# Fitting a Minibinder to 5-Hydroxyisourate Hydrolase

A tyrosine sits in a loop near the C-terminus of 5-hydroxyisourate hydrolase, beside strands that display leucines, prolines and histidines. This surface is the target for a 71-residue minibinder.

Target sequence: MSRPVLSTHVLDTSTGTPAVGLFVDLYKKRDESWTLWHSTTTSGDGRVQFPFSQDSMAAGTYKLKFNVEDYFKKNDKATLYPFVEIVFKVSEGAHYHIPLLLSPYGYTTYRGS

Starting binder: SDEEDKQMEIALVKGAIVMKKGELPYLKIKLGQAIENGDSKKRIERLKREVKMTPKHIVGIYKFLKDVENS

The predicted pose of the binder on its target:
């Protein structure tokens, strides 16, 4: 199995636990619109490894959409965010790990150059 | 590189620990003020729970950090 080109890891900082069962959608940009390429949920450790190889993930602009409102609702919490979106560029031959530190009223993401 | 991504995620999670630790003295002050001001029992009990639970949430973030370090 080749290493995934794209992955994410979500920590719920309000509870100090992985965000489990968080719906994540991946889109690719096509002109002025977004095409849905994959939908999944975070695992028991808060991770998603998307099932793309370097050969199957073309260079371009992509977006991760984290459906955080439903996640927090299941945990009896309100949130400022109906969802969180992270838009990023993909270059051929690179690997992308995009962590998300998530609370009901704030979030942080980071990727090294 | 995988190692660079890992080190940056470690730094991010460590930052979350620092911020959560900083919340605890603030919550203790809010609780003391709520008691002194005669705020509702419901608000006082919520603040007591937040003070009680914050150290446990910090422990959770440390466990998450360990998982990142071992990945």
């Amino acid at each position: 199995m080749s290493r995934p080109v794209l992955s994410t890891h979500v920590l719920d900082t309000s509870t100090g636990t992985p965000a489990v069962g968080l719906f994540v959608d991946l889109y690719k940009k096509r002109d002025e619109s977004w095409t849905l390429w994959h939908s999944t949920t975070t695992s028991g450790d808060g991770r998603v490894q998307f099932p793309f190889s370097q050969d199957s993930m073309a260079a371009g602009t992509y977006k991760l959409k984290f459906n955080v409102e439903d996640y927090f609702k299941k945990n009896d919490k309100a949130t400022l965010y109906p969802f969180v979106e992270i838009v990023f560029k993909v270059s051929e031959g690179a690997h992308y790990h995009i962590p998300l530190l998530l609370s009901p009223y704030g979030y942080t993401t980071y990727r090294g150059s | 590189s995988d190692e660079e991504d890992k080190q940056m995620e470690i730094a991010l999670v460590k930052g979350a620990i620092v911020m959560k630790k900083g919340e605890l003295p603030y919550l203790k002050i809010k609780l003391g003020q709520a008691i002194e001001n005669g705020d509702s029992k419901k608000r006082i009990e919520r603040l007591k729970r937040e003070v009680k639970m914050t150290p446990k949430h910090i422990v959770g973030i440390y466990k998450f950090l360990k998982d990142v370090e071992n990945s």

Every structure and binding outcome here is predicted, and none is measured.

The binder's first helix lies against target Pro99, Leu101 and Tyr110, while its second crosses the target stretch from His9 to Pro18. All substitutions are in the binder. Each mutant is compared with the parent sequence, the best design so far, and replaces it only if predicted binding improves.

## The second helix and the strands beneath it

What does Phe64Lys/Val68Tyr do to the second helix, where Phe64 rests on target His9, Val10, Leu11 and Pro18, and Val68 grazes target His9 and Arg47? Predicted binding is reduced. The mutant cannot be placed on the target with confidence, so its contacts are unknown, but a charged lysine probably suits this largely nonpolar patch less well than a phenyl ring.

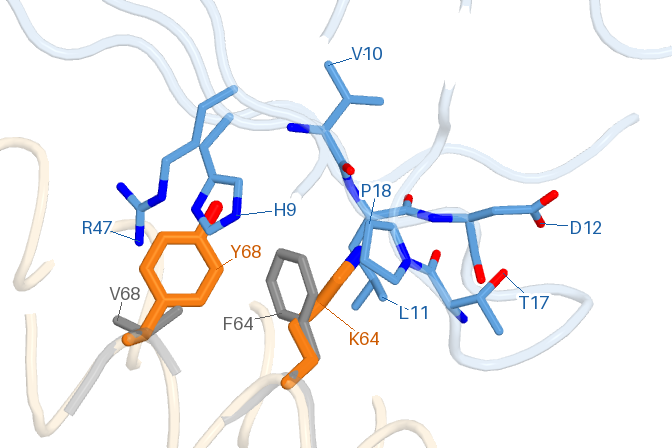
Phe64Lys/Val68Tyr is overlaid on the parent's pose near target His9, Leu11, Pro18 and Arg47, with old side chains gray, new ones orange and target residues blue. The close-ups each come from a single predicted structure, whose polar contacts are dashed; the description keeps to bonds found in a majority of the models.

How does Asp2Gln/Phe64Val fare, with valine replacing that same ring and a neutral amide replacing the first-helix aspartate that forms a salt bridge with target Arg3? It is expected to be a weaker binder. No reliable binding arrangement emerges. Valine is nonpolar but may be too short to cover the patch, and the lost charge could also contribute.

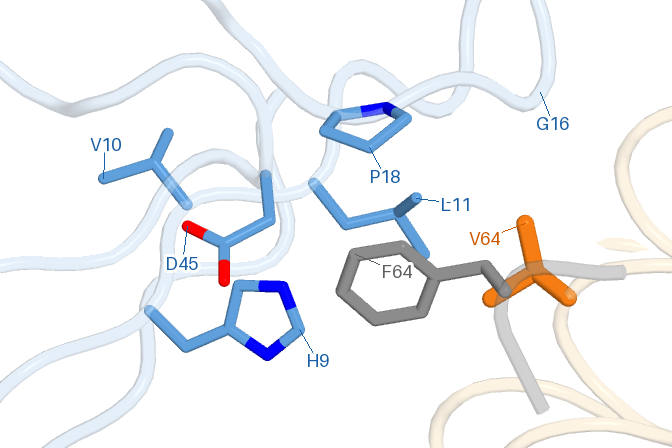
Phe64Val is shown beside target His9, Val10, Leu11 and Pro18.

What about Met8Tyr/Ile61Val, given that Met8 on the first helix leans on target Tyr110 and Ile61 on the second meets target Gly16? The modelled interaction gets weaker, and the binder's position becomes uncertain. A rigid ring might crowd the target tyrosine, or the shorter valine might leave a gap.

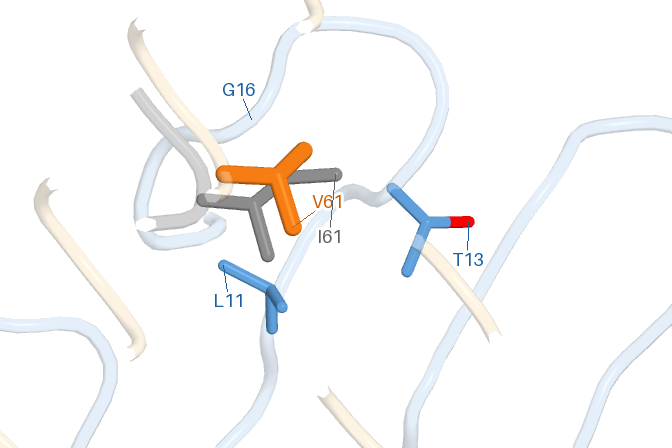
Ile61Val appears with target Leu11, Thr13 and Gly16.

Suppose the methionine on target Tyr110 and the phenylalanine over target Leu11 both become tryptophan: what follows from Met8Trp/Phe64Trp? The pair is predicted to be deleterious, so the starting design remains the parent sequence. There is no dependable complex to inspect. Tryptophan offers more surface to bury, but one or both sites may lack room for it.

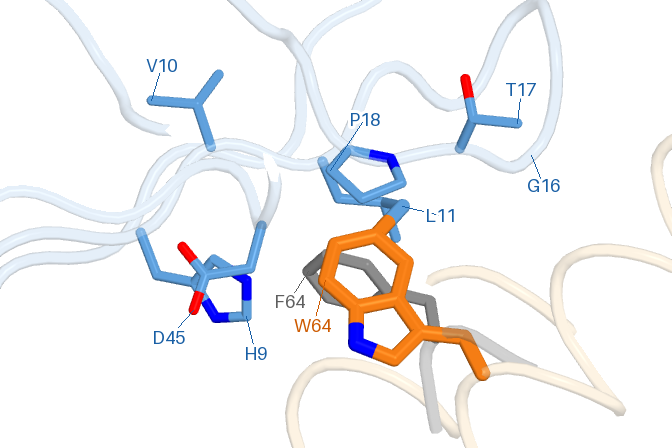
Phe64Trp is drawn among target His9, Val10, Leu11 and Pro18.

## The surface around target Tyr110

What happens in Asp2Glu/Met8Ala, which lengthens the acid paired with target Arg3 and shortens the side chain against target Tyr110? Predicted binding is greatly improved, and this mutant becomes the parent sequence. Glu2 still touches target Arg3, though without the salt bridge, and Ala8 still reaches target Tyr110. A lone methyl group may let the helix settle closer to the ring, but the contacts alone do not explain the gain or show which substitution supplies it.

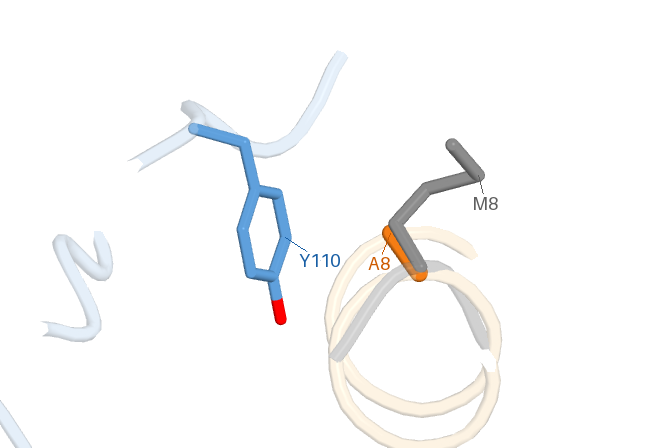
Met8Ala is shown next to target Tyr110.

Where does Ala8Ile/His57Leu lead, when Ala8 sits on target Tyr110 and His57, on the second helix, touches target Ser14 and Thr15 and hydrogen-bonds to that serine's backbone? The modelled interaction gets much weaker, with no trustworthy placement of the binder. Branched isoleucine may be too bulky for position 8. Leucine cannot form histidine's hydrogen bond, though this pair cannot tell us whether that matters.

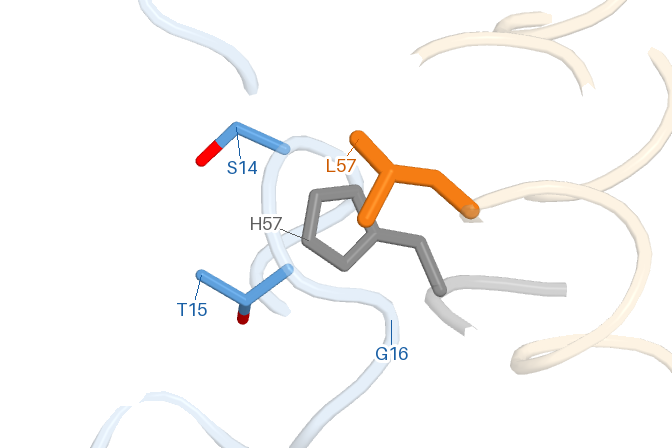
His57Leu appears alongside target Ser14, Thr15 and Gly16.

Binder Leu12, on the first helix, nestles among target Pro99, Leu101, Thr108 and Tyr110, while Phe64 covers the patch around target Leu11. What should we expect of Leu12Phe/Phe64Tyr? This mutant is expected to be a far weaker binder, and how it would dock is unclear. Both substitutions look conservative, yet a snug site may not accept a larger ring, and a hydroxyl is costly to bury without a partner.

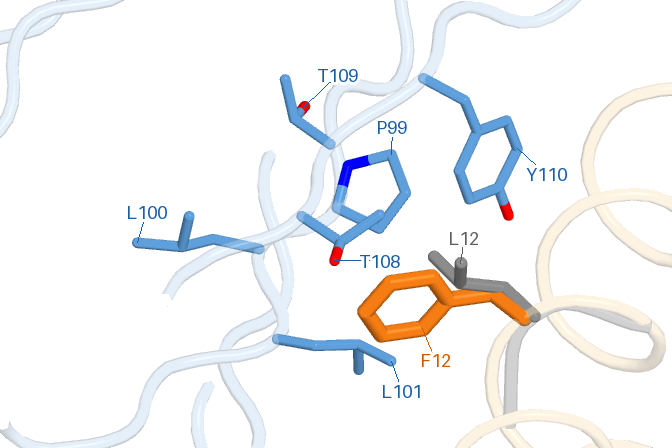
Leu12Phe is superimposed on the parent's pose, with target Pro99, Leu101, Thr108 and Tyr110.

## The target loop at Ser14 and Thr15

How does His57Arg/Lys66Ala behave, replacing the histidine bonded to target Ser14 and a second-helix lysine with no lasting target contact? It is predicted to be beneficial, and both substitutions are carried forward. Arg57 keeps the backbone hydrogen bond and touches target Thr15, while binder Ile61 gains contact with target Leu11. Ala66 stays off the interface but could steady the helix, so either substitution may be responsible.

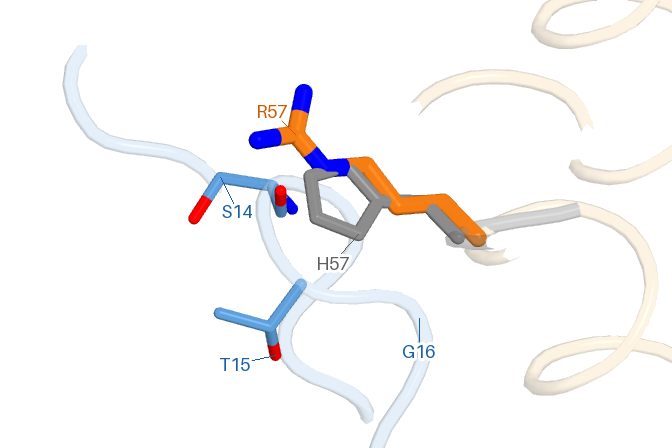
His57Arg is drawn with target Ser14, Thr15 and Gly16.

Binder Ala8 now touches target Tyr110 and Arg111, and Arg57 meets target Ser14 and Thr15. What comes of Ala8Met/Arg57Gln? Predicted binding is sharply reduced. Gln57 preserves the hydrogen bond and the loop contact, whereas Met8 keeps target Tyr110 but loses Arg111. That suggests the longer side chain fits position 8 poorly, although removing the binder arginine's charge may also count.

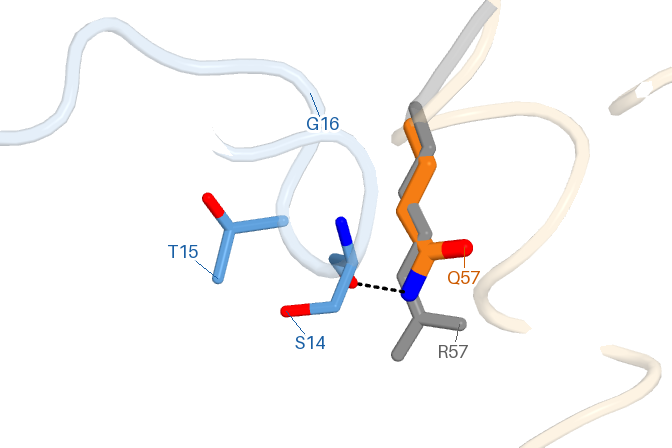
Arg57Gln is shown by target Ser14, Thr15 and Gly16.

What if Glu2Asp/Leu12Ala shortens both the acid touching target Arg3 and the leucine among target Pro99, Leu101, Thr108 and Tyr110? The change is predicted to be strongly deleterious, and no convincing complex forms in the model. Alanine probably leaves empty the space that leucine fills, though the change at position 2 may share the blame.

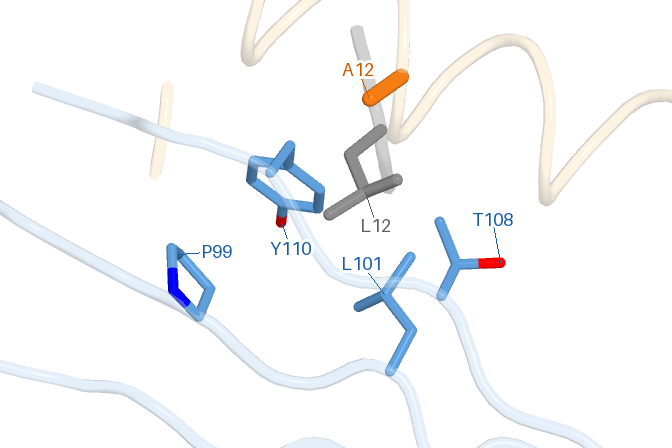
Leu12Ala appears with target Pro99, Leu101, Thr108 and Tyr110.

Binder Ala11, on the first helix, has no consistent partner, while Arg57 hydrogen-bonds to target Ser14 and touches Thr15. Which way does Ala11Leu/Arg57Ala go? The modelled interaction gets stronger, giving a new parent sequence. Binder Leu11 just brushes target Tyr110, and Ala57 keeps only the contact with target Thr15. Binder Lys20 also loses its hydrogen bond to the backbone of target Thr13, and Ile61 its backbone hydrogen bond and packing with target Gly16. The contacts do not explain the gain, but they suggest these hydrogen bonds are dispensable.

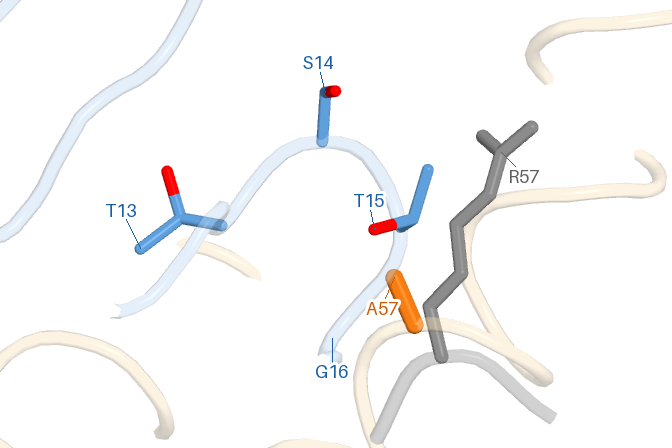
Arg57Ala is drawn beside target Thr13, Ser14, Thr15 and Gly16.

What is the effect of Ala57Ser/Val68Lys, which puts polar groups where alanine meets target Thr15 and valine skims target His9? A much weaker binder is expected, and its orientation on the target is unresolved. Serine favors helices less than alanine does, and lysine might be repelled by nearby target Arg47; either could account for the result.

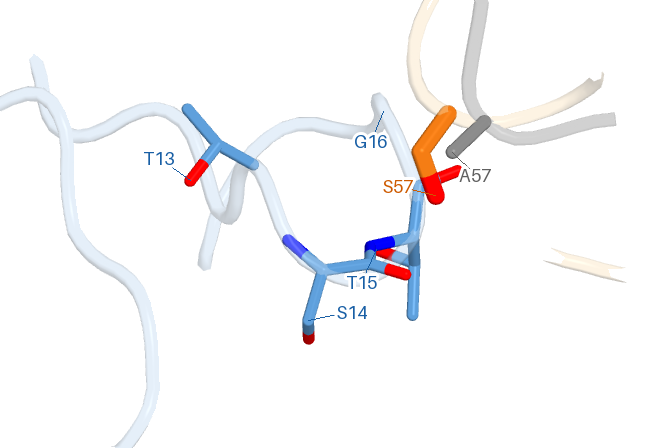
Ala57Ser is shown near target Thr13, Ser14 and Thr15.

And Glu2Asp/Ala57Asn, which alters the residues resting on target Arg3 and Thr15, respectively? Predicted binding is reduced. Asn57 touches target Thr15 and restores the hydrogen bond to target Ser14, binder Phe64 gains target Val10, and binder Asp67 forms a salt bridge with target Arg47. However, Asp2 has no stable contact, and binder Ser1 loses its backbone hydrogen bond to target Arg3. Loosening the binder's N-terminus may outweigh the added contacts.

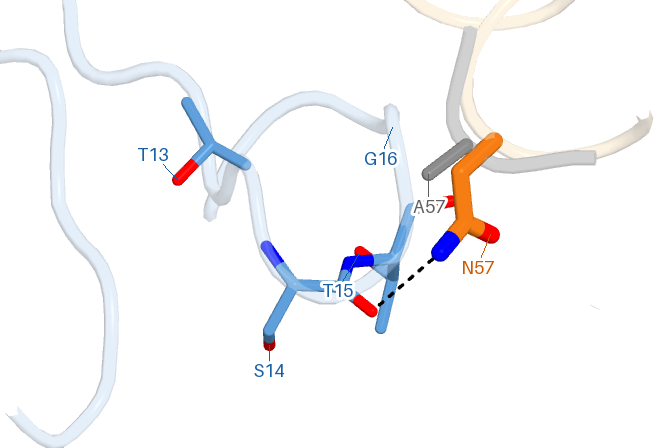
Ala57Asn appears beside target Ser14, Thr15 and Gly16.

## The target histidines and their neighbors

What does Phe64His/Ser71Glu bring, given that Phe64 lies on target His9, Leu11 and Pro18, and the binder's terminal Ser71 only just reaches target Arg47? The modelled interaction gets far weaker, and the new contacts cannot be read reliably. Histidine is aromatic, but smaller and more polar than phenylalanine, so it probably covers this patch poorly. The glutamate's part is unknown.

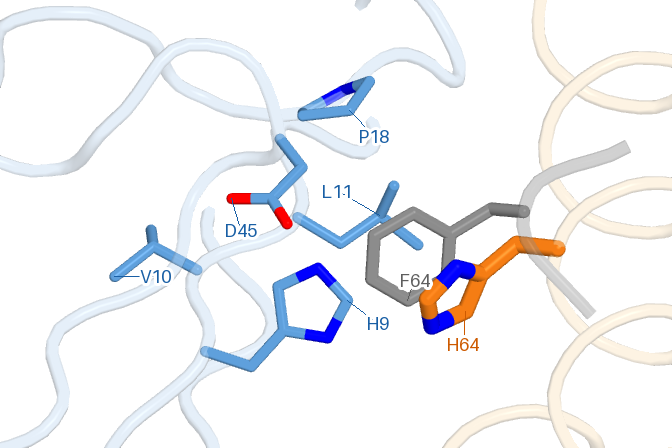
Phe64His is drawn with target His9, Leu11 and Pro18.

Binder Glu9, on the first helix, hydrogen-bonds to target His9 and His97 and lies against Pro99, while Lys56, on the second, grazes target Thr15. How does Glu9Asp/Lys56Met turn out? It is predicted to be highly deleterious. Asp9 bonds to both histidines and adds a salt bridge with target Arg47, Met56 remains marginal, and binder Ala16 gains target Leu101. Yet binder Glu2, Ala8 and Leu12 lose target Arg3, Arg111 and Thr108, respectively. The shorter acid may pull the first helix out of position to reach its partners.

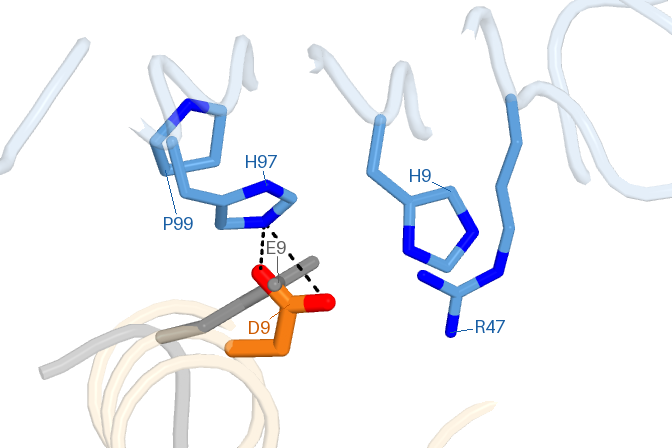
Glu9Asp is shown among target His9, Arg47, His97 and Pro99.

What results from Leu12Ser/Phe64Val, replacing the leucine against target Pro99, Leu101 and Thr108 through Tyr110, along with the ring over target His9, Leu11 and Pro18? Predicted binding is greatly reduced, and the model finds no secure seat for the binder. Each helix probably gives up buried nonpolar surface, though the two costs cannot be separated.

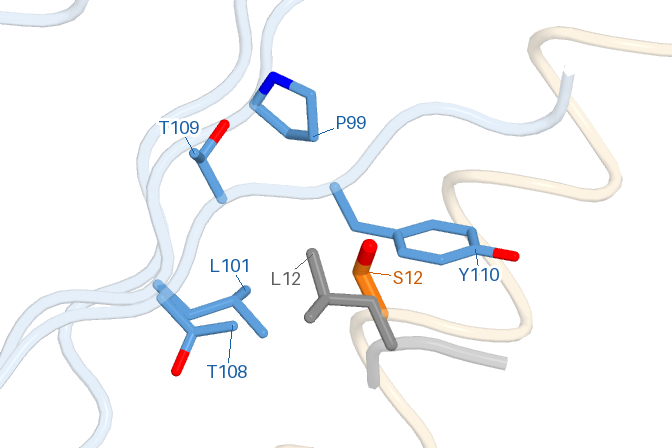
Leu12Ser appears with target Pro99, Leu101, Thr108 and Tyr110.

How does the interface respond to Ala8Tyr/Glu9Lys, which enlarges the residue against target Tyr110 and Arg111 and reverses the charge facing target His9 and His97? The mutant is expected to be a much weaker binder, with no well-defined bound position. Lysine cannot accept hydrogen bonds as a carboxylate does, and tyrosine may crowd the target loop.

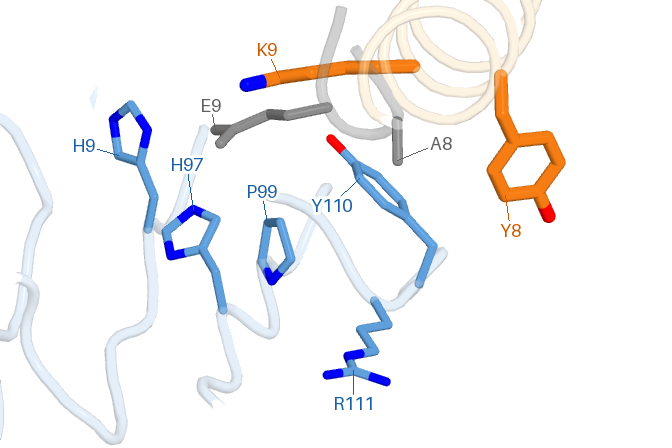
Ala8Tyr/Glu9Lys is drawn with target His9, His97, Tyr110 and Arg111.

## The whole interface

The best design is the parent sequence established by Ala11Leu/Arg57Ala. It differs from the start by Asp2Glu/Met8Ala/Ala11Leu/His57Ala/Lys66Ala, has a confidently modelled interface, and is expected to be a far stronger binder.

Final binder: SEEEDKQAEILLVKGAIVMKKGELPYLKIKLGQAIENGDSKKRIERLKREVKMTPKAIVGIYKFLADVENS

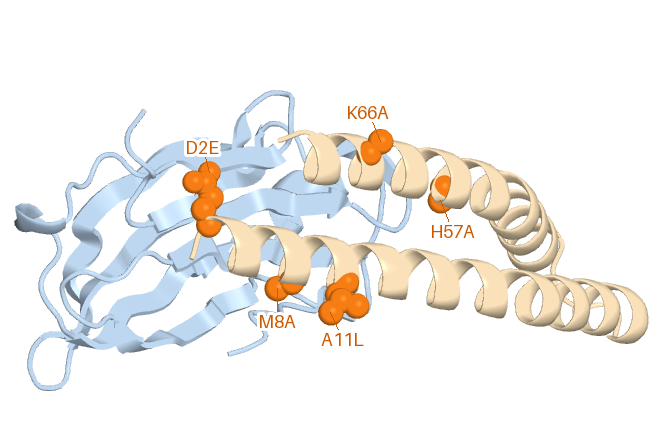
The final complex shows the target in pale blue and the binder in pale orange, with side chains that differ from the start as orange spheres.

What, then, does this target want? Because substitutions come in pairs, each preference is an inference. The predictions favor two nonpolar anchors: leucine at binder position 12, against target Pro99, Leu101 and Tyr110, and phenylalanine at 64, over target His9, Leu11 and Pro18, with binder Ile61 alongside. They also favor glutamate at 9 to reach the target histidines, a small alanine at 8 against target Tyr110 and Arg111, and glutamate at 2, which joins binder Ser1 and Asp5 around target Arg3. At binder position 57, alanine against target Thr15 suffices without a hydrogen bond.

The predictions argue against bulk at binder position 8, a shorter acid or reversed charge at 9, and smaller, larger or more polar replacements for either anchor. Above all, they favor keeping both helices closely fitted over collecting extra hydrogen bonds and salt bridges.